Talk notes: redesigning a nanobody loop by loop against a bacterial methyltransferase

The target is ribosomal RNA large subunit methyltransferase E from Lawsonia intracellularis.

Target sequence: MKPYRDYYFLKAKHEKYPARSIYKLKEIDNRFCLFQKGMSVLDLGASPGSWSLGAAEKVGKTGRVVSCDIQTITIPLPSNVSFFQEDIFHRSDSFNNILIKEGPFHVIMSDMAPQTTGVKITDHSRSLELCLEALAIAKCYLLQQGSFIVKIFMGADTIELVKEMRQHFERVTSFKPCSSRTKSKEIFYVGLGFKRFTTS

Starting nanobody, numbered sequentially from its first residue: QVQLVESGGGLVQAGGSLRLSCAASGSILRYYPTGWYRQAPGKQRELVAAIINGIEIEYADSVKGRFTLSRDNAKNTVYLQMNSLKPEDTAVYYCNVEYYSSYWGQGTQVTVSS

Folding the sequences together gives this model.
């Protein structure tokens, strides 16, 4: 089979982004108006850096992006992006102190996916765990009224994620970007209007 | 799975003190929102006090200066010291941890007689 390069892969290369996932973020931002100048953003699973670059451009010099991933980022990052090589499930005390110092954030976002095993049940369970950890981080560090974006593989696991998100967001909605591949099982959930403390 | 066990409730005269304890299974309390809510009969459950990120503590206005939230990470336990108790503090007090889910204890009754 010939190597295939899709439209968004070629566009990202032309526009100097490390990965096509930037266009998913641009679609989400166009739909939900996530970013404004001066905002603080947390990017979970940031490598290779496209979402961090996109957010940094939108929030401008007066805003900031804190980014983390177990994989490093090898591209140069703007001065308003601080990258930390961290495992979100086993964060160092020094990184947790950074989150306290730099937070709370207007937007917390995650485009994390597990490395696929080819076994749908295992991949769905791992995808859900990443989303729930990202949500747990948002419960600590998202500003009141802030926004949360998370990728999940479609399936039964989305019911649990949505149930947990609805306890803490005024609005929870799904979004499938046009830049996602047609066969992809990924979908994004967007939480708007964060509420740290809830009533029964 | 997180299990939360409250203790320390009871009957006390107005102006008295009680100390509530909440012991958690596992070591999740350090960095995740942990605290206490209360629910009086016929009322909605309301925040009393919570440690948000392991350092920052929020108190309901009605309890500021009277209640103190603290945590012992070695025992995986959070405490609510309740001083200068008033009859309006009468409620079932619930321990809460926010992690993947909202985890709740079964509650402990606090009754303040005038």

Everything said here about structure and binding is computed from models, and none of it has been tested at the bench.

Trial 1. We begin in CDR1 with a single swap, Y31->L. In the starting design, our first parent, Y31 hydrogen-bonds to the target's D93 and rests against N96, both on a helix. Y31->L, the call: predicted better. L31 replaces Y31 in the parent from here on. The new leucine makes only slight contact with R91, N96 and C140, while the backbone of the binder's R45 picks up a hydrogen bond to S200. That is a modest trade for a lost hydrogen bond, and the contacts don't really explain the gain.

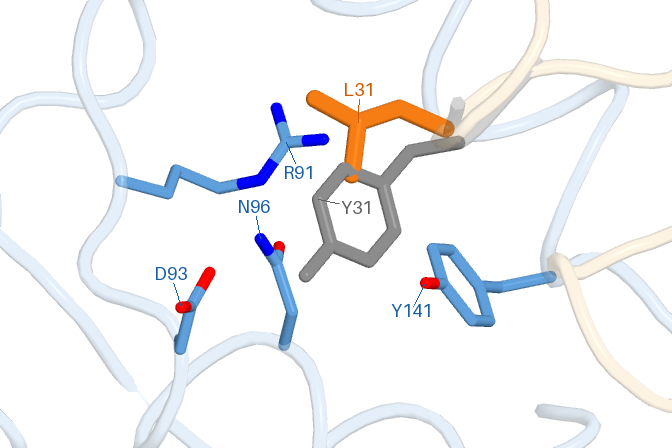
Y31->L in close-up, with the old side chain in gray, the new one in orange and target residues R91, D93, N96 and Y141 in blue. Dashes in these pictures mark polar contacts in a single prediction; a bond that most other predictions lack is treated as absent in the text.

Trial 2. Two swaps arrive together: A50->N in CDR2 and E98->D in CDR3. A50 is a small nonpolar residue sitting against the target's F197. E98 forms a salt bridge with K139, and it both hydrogen-bonds to and packs against H168. The binding outcome for the pair, with the parent as the point of comparison, is a predicted loss, and a large one. The parent stays. The model gives no placement of N50 or D98 that we can trust, so there are no new contacts to read. Nor can we say which swap does the damage, or whether both do.

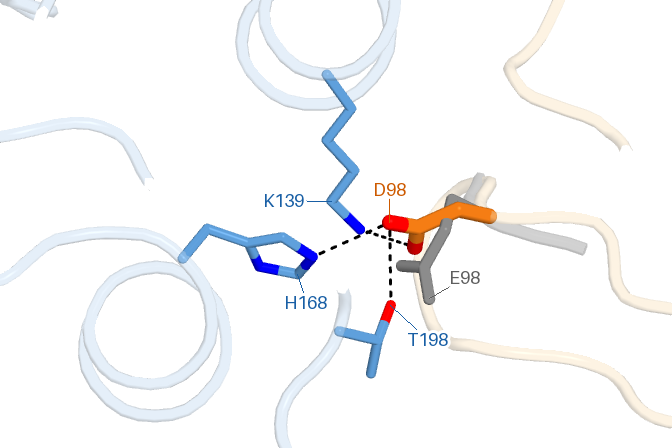
The E98->D swap in close-up, with target residues K139, H168 and T198.

Trial 3. Now a single swap in CDR3, Y99->D. In the parent, Y99 lies along a target helix: it hydrogen-bonds to E133, packs against E133 and A136, and its backbone hydrogen-bonds to K139. Entry Y99->D, effect: predicted strongly unfavorable for binding. The parent is unchanged. D99 keeps only the backbone hydrogen bond to K139. Over in CDR1, R30 loses its salt bridge with D93, and Y32 loses its hydrogen bonds to R91 and E133. The likely reason is the loss of the large aromatic side chain, which aspartate is too small to replace.

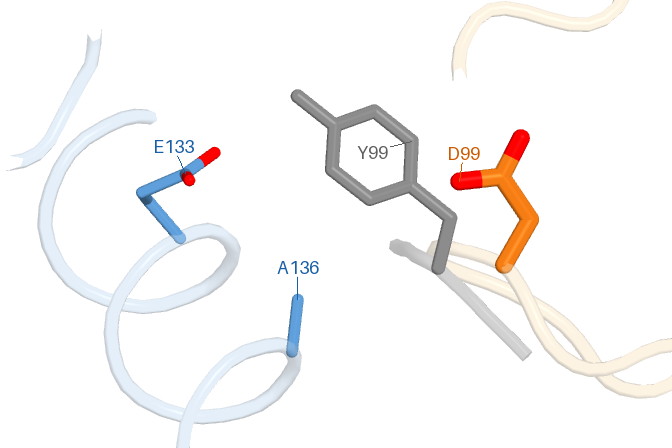
Y99->D in close-up, with target residues E133 and A136.

Trial 4. Another pair: N53->G in CDR2 and Y100->R in CDR3. N53 packs against the target's I100 and Y141. Y100 packs against E129, L132 and E133, and hydrogen-bonds to E133. N53->G with Y100->R, the call: predicted worse. Neither swap is kept. G53 has no side chain and retains only faint contact with I100, C140 and Y141. R100, meanwhile, forms salt bridges with both E129 and E133 and still packs against E129 and L132. One plausible reading is that the glycine costs more than the arginine brings, but the trial cannot separate the two.

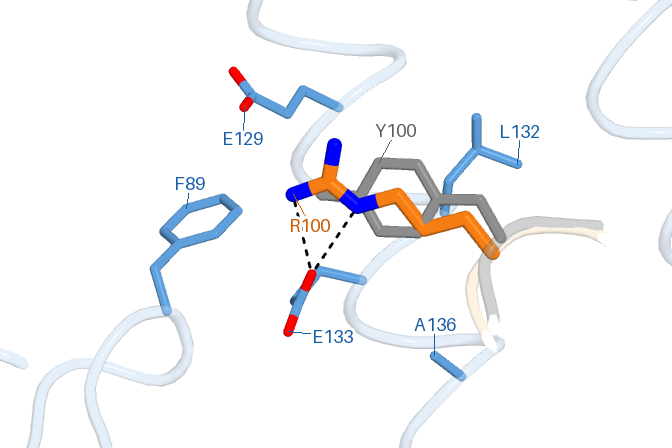
The Y100->R swap in close-up, with target residues F89, E129, L132, E133 and A136.

Trial 5. Back to CDR2 for one swap, E58->Q. E58 packs against the target's F197, and no salt bridge is modelled for it. The binding outcome for E58->Q, with the parent as the point of comparison, is a predicted wash. The parent keeps its glutamate. Q58 packs against F197 just as E58 does, although the backbone hydrogen bond from R45 to S200 disappears. Glutamine is nearly the same size as glutamate but uncharged, so the negative charge probably matters little at this position.

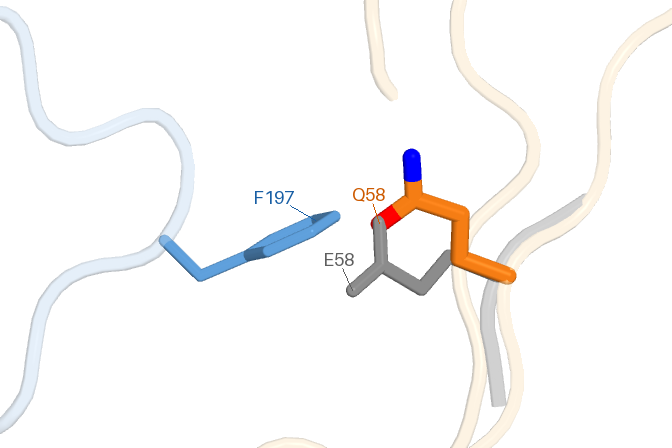
E58->Q in close-up, with target residue F197.

Trial 6. Two swaps again: I55->V in CDR2 and S101->G in CDR3. I55 packs against the target's I100, and S101 hydrogen-bonds to E164. Entry I55->V with S101->G, effect: predicted unfavorable for binding. Both swaps are dropped. V55 still packs against I100, as a slightly smaller nonpolar residue might. G101 has no side chain to offer and only grazes K139 and E164. Two tyrosine hydrogen bonds go as well, Y32 to R91 and Y99 to E133. The lost serine contact is a reasonable suspect, though the paired design leaves that open.

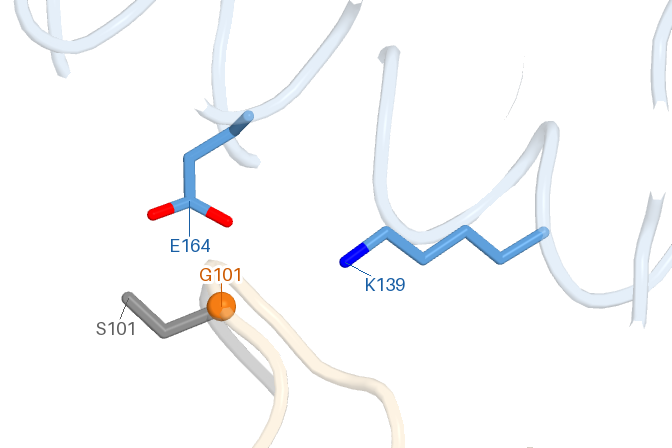
The S101->G swap in close-up, with target residues K139 and E164.

Trial 7. Two neighbors in CDR3 change together: Y100->R and S101->Y. In the parent, Y100 packs against E129, L132 and E133 and hydrogen-bonds to E133, while S101 hydrogen-bonds to E164. Y100->R with S101->Y, the call: predicted better. Both swaps join L31 in the parent. R100 makes salt bridges with E129 and E133 and packs against both, and against L132. Y101 packs against L132, E160 and E164 and hydrogen-bonds to E160. P33 gives up its contact with K139. A positive charge among acidic residues, next to a larger aromatic surface, would suit this site, but the credit belongs to the pair.

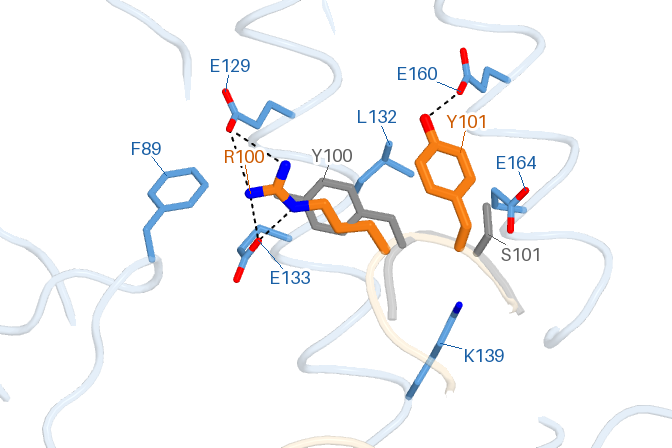
Y100->R and S101->Y in close-up, with target residues F89, E129, L132, E133, K139, E160 and E164.

Trial 8. The next pair spans two loops: R30->P in CDR1 and E98->D in CDR3. R30 holds a salt bridge with the target's D93. E98 has its salt bridge with K139, plus a hydrogen bond and packing at H168. The binding outcome for the pair, with the parent as the point of comparison, is a predicted loss. The parent keeps R30 and E98. P30 finds no lasting contact with the target. D98 retains the salt bridge to K139 and the hydrogen bond to H168, and now packs against K139 instead of H168. Elsewhere, I52 gains contact with C140 and S102 loses its hydrogen bond to Q167. Proline cannot supply arginine's positive charge, which may be the larger cost, but the swaps were not tried apart.

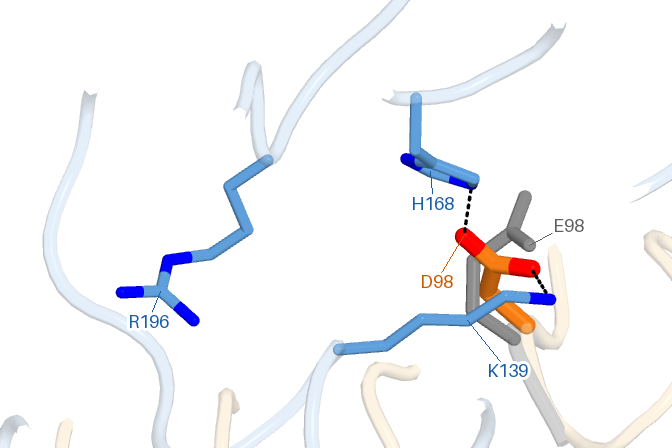
The E98->D swap in close-up, with target residues K139, H168 and R196.

Trial 9. We return to position 100 with one swap, R100->K. The parent's arginine bridges E129 and E133 and packs against both, as well as L132. Entry R100->K, effect: predicted unfavorable for binding. Arginine stays. K100 keeps the salt bridge with E133 and still packs against E133 and L132, but every listed contact with E129 is gone. Lysine carries the same positive charge, so charge alone does not seem to be enough; the likely cost is losing the second acidic partner.

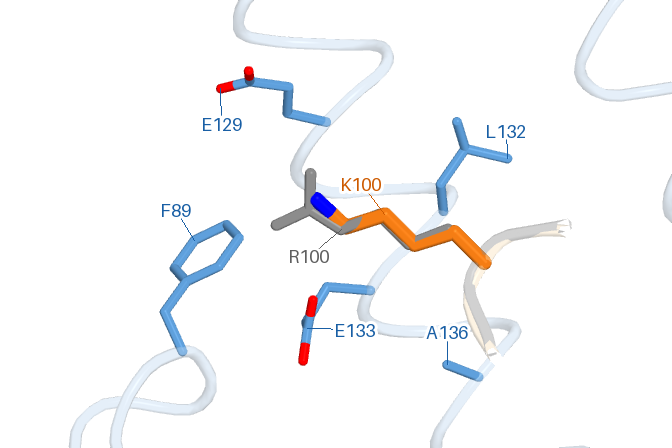
R100->K in close-up, with target residues F89, E129, L132, E133 and A136.

Trial 10. Same position, different replacement: R100->A. The starting point is again the arginine bridging E129 and E133 and packing along E129, L132 and E133. R100->A, the call: predicted far worse. The parent holds. A100 touches only L132, and both salt bridges vanish. Alanine is small and uncharged, so it leaves the two glutamates without a partner, which probably accounts for much of the drop.

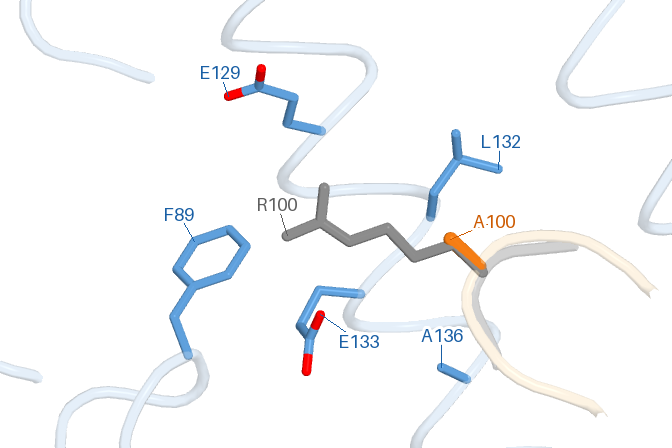
R100->A in close-up, with target residues F89, E129, L132, E133 and A136.

Trial 11. One more at this position, R100->N, which sets a polar but neutral side chain against the same arginine and its two salt bridges. The binding outcome for R100->N, with the parent as the point of comparison, is a predicted loss. R100 remains. N100 packs against L132 and makes no listed contact with either glutamate, while E98 gains some packing against K139. Losing the positive charge is again the likely cause. The contacts do not show why asparagine should fall less far than alanine, since both are left with L132 alone.

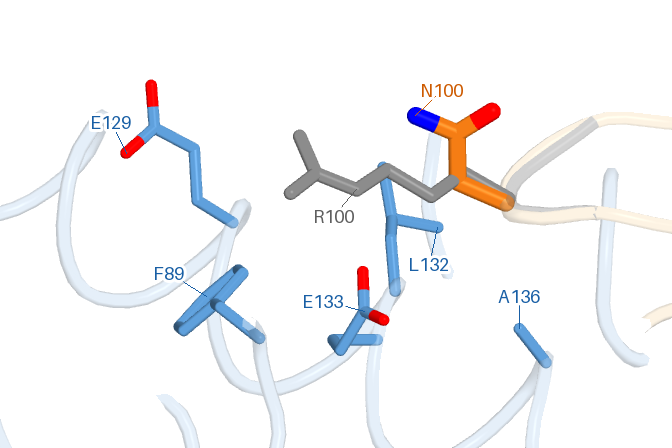
R100->N in close-up, with target residues F89, E129, L132, E133 and A136.

Trial 12. Next door, a single swap: Y99->Q. Y99 still hydrogen-bonds to E133, packs against E133 and A136, and has its backbone hydrogen bond to K139. Entry Y99->Q, effect: predicted strongly unfavorable for binding. Tyrosine stays. Q99 keeps the backbone hydrogen bond, but no side-chain contact is listed. R100 shifts its packing from E129 to F89, and Y32 loses its hydrogen bond to R91. Glutamine is polar and uncharged, yet it lacks the aromatic ring, and that absence is the likeliest problem.

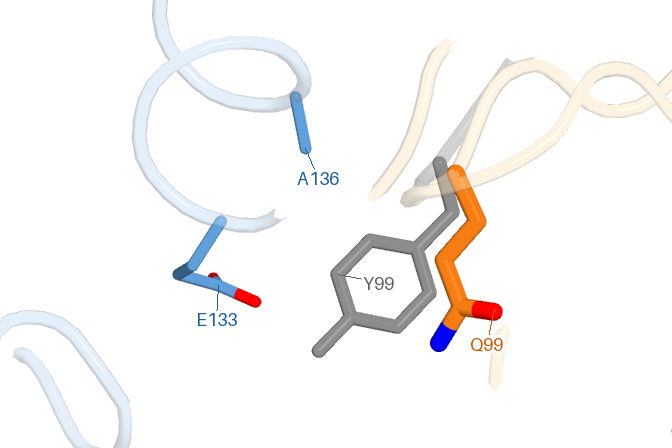
Y99->Q in close-up, with target residues E133 and A136.

Trial 13. Now the other half of the earlier pair is tested alone, with Y101->G. The tyrosine packs against L132, E160 and E164 and hydrogen-bonds to E160. Y101->G, the call: predicted worse. Y101 is retained. With no side chain, G101 is left with one backbone hydrogen bond to K139. The loss probably reflects the missing aromatic surface and its hydrogen bond together.

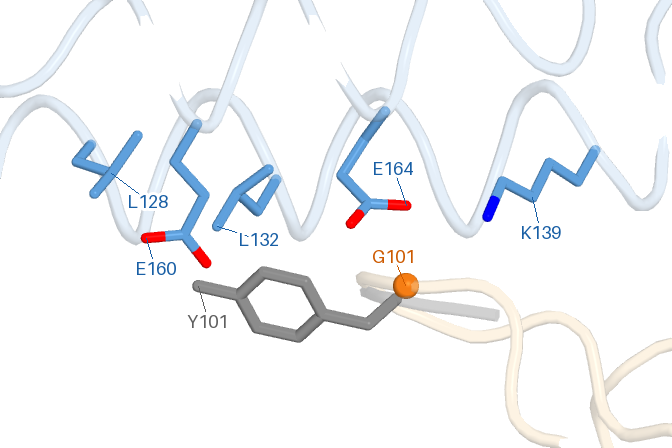
Y101->G in close-up, with target residues L128, L132, K139, E160 and E164.

Trial 14. Two phenylalanines enter CDR3 at once: E98->F and S102->F. E98 pairs with K139 and engages H168, while S102 hydrogen-bonds to Q167. The binding outcome for the pair, with the parent as the point of comparison, is a predicted loss, and a large one. Neither swap is carried forward. The model does not place F98 or F102 reliably, so new contacts cannot be described. Phenylalanine can replace neither the acid's charge nor the serine's hydrogen bond, which may contribute, but the shares are unknown.

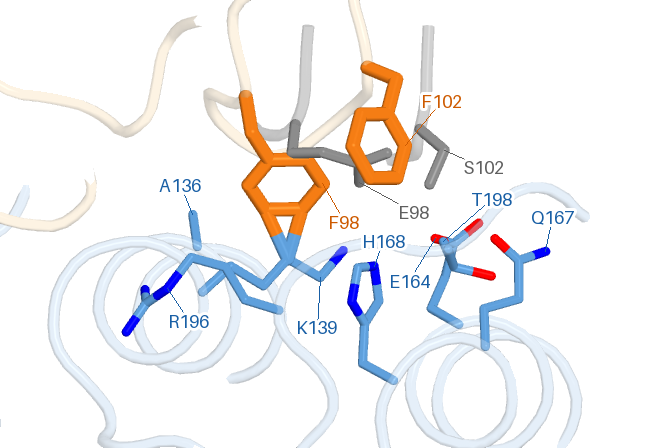
E98->F and S102->F in close-up, with target residues A136, K139, E164, Q167, H168, R196 and T198.

Trial 15. Position 99 comes up again, with Y99->N. The parent's tyrosine has its familiar contacts: E133, A136 and the backbone hydrogen bond to K139. Entry Y99->N, effect: predicted strongly unfavorable for binding. The tyrosine stays. N99 holds on by its backbone to K139 and nothing more. There are gains nearby: P33 packs against K139, R100 against F89, and the S102 backbone hydrogen-bonds to E164. Against them, R100 stops packing on E129 and Y32 loses R91. The small polar side chain probably cannot stand in for the ring.

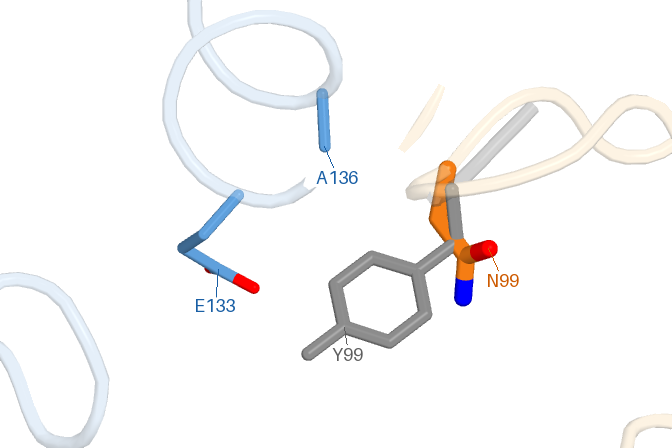
Y99->N in close-up, with target residues E133 and A136.

Trial 16. Finally, Y101->T. Once more the parent's tyrosine packs against L132, E160 and E164 and hydrogen-bonds to E160. Y101->T, the call: predicted worse. Y101 stays. T101 still packs against E164 but loses L132 and E160. Threonine has a hydroxyl too, so the likelier shortfall is size.

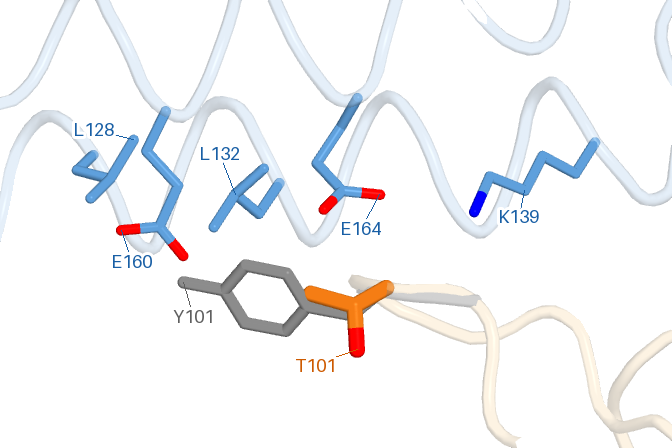
Y101->T in close-up, with target residues L128, L132, K139, E160 and E164.

The best design is therefore the one from trial 7, carrying Y31->L, Y100->R and S101->Y. It is predicted to bind far better than the starting nanobody.

Final sequence: QVQLVESGGGLVQAGGSLRLSCAASGSILRLYPTGWYRQAPGKQRELVAAIINGIEIEYADSVKGRFTLSRDNAKNTVYLQMNSLKPEDTAVYYCNVEYRYSYWGQGTQVTVSS

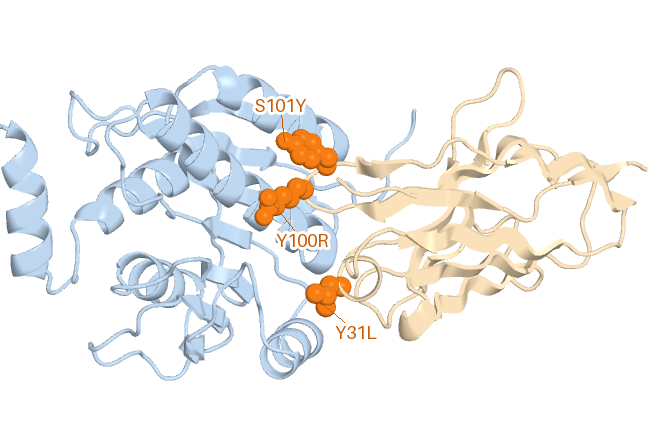
The whole final complex, with the target in pale blue, the binder in pale orange and the side chains that differ from the start as orange spheres.

So what does this target want from a binder? Above all, the predictions favor a CDR3 that fits its helices. Position 99 needs tyrosine, set against E133 and A136: aspartate, glutamine and asparagine all fall far behind. Position 100 favors arginine, which reaches both E129 and E133. Lysine, asparagine and alanine each do worse, so avoid giving up the positive charge or the second glutamate. Position 101 favors tyrosine over threonine or glycine, against L132, E160 and E164. Arginine at 100 and tyrosine at 101 came in together, so how much each improves on the original residue remains open.

Other lessons are softer. At 98, an acid facing K139 and H168 looks sensible, but every change there came with a partner. The same caution covers R30 opposite D93, S102 near Q167, and the CDR2 residues A50, N53 and I55, which line F197, I100 and Y141. Keeping them is the cautious choice. Position 58 tolerates glutamine as well as glutamate, so its charge looks optional. At 31, leucine is favored over tyrosine, a reminder that a listed hydrogen bond is not always worth keeping.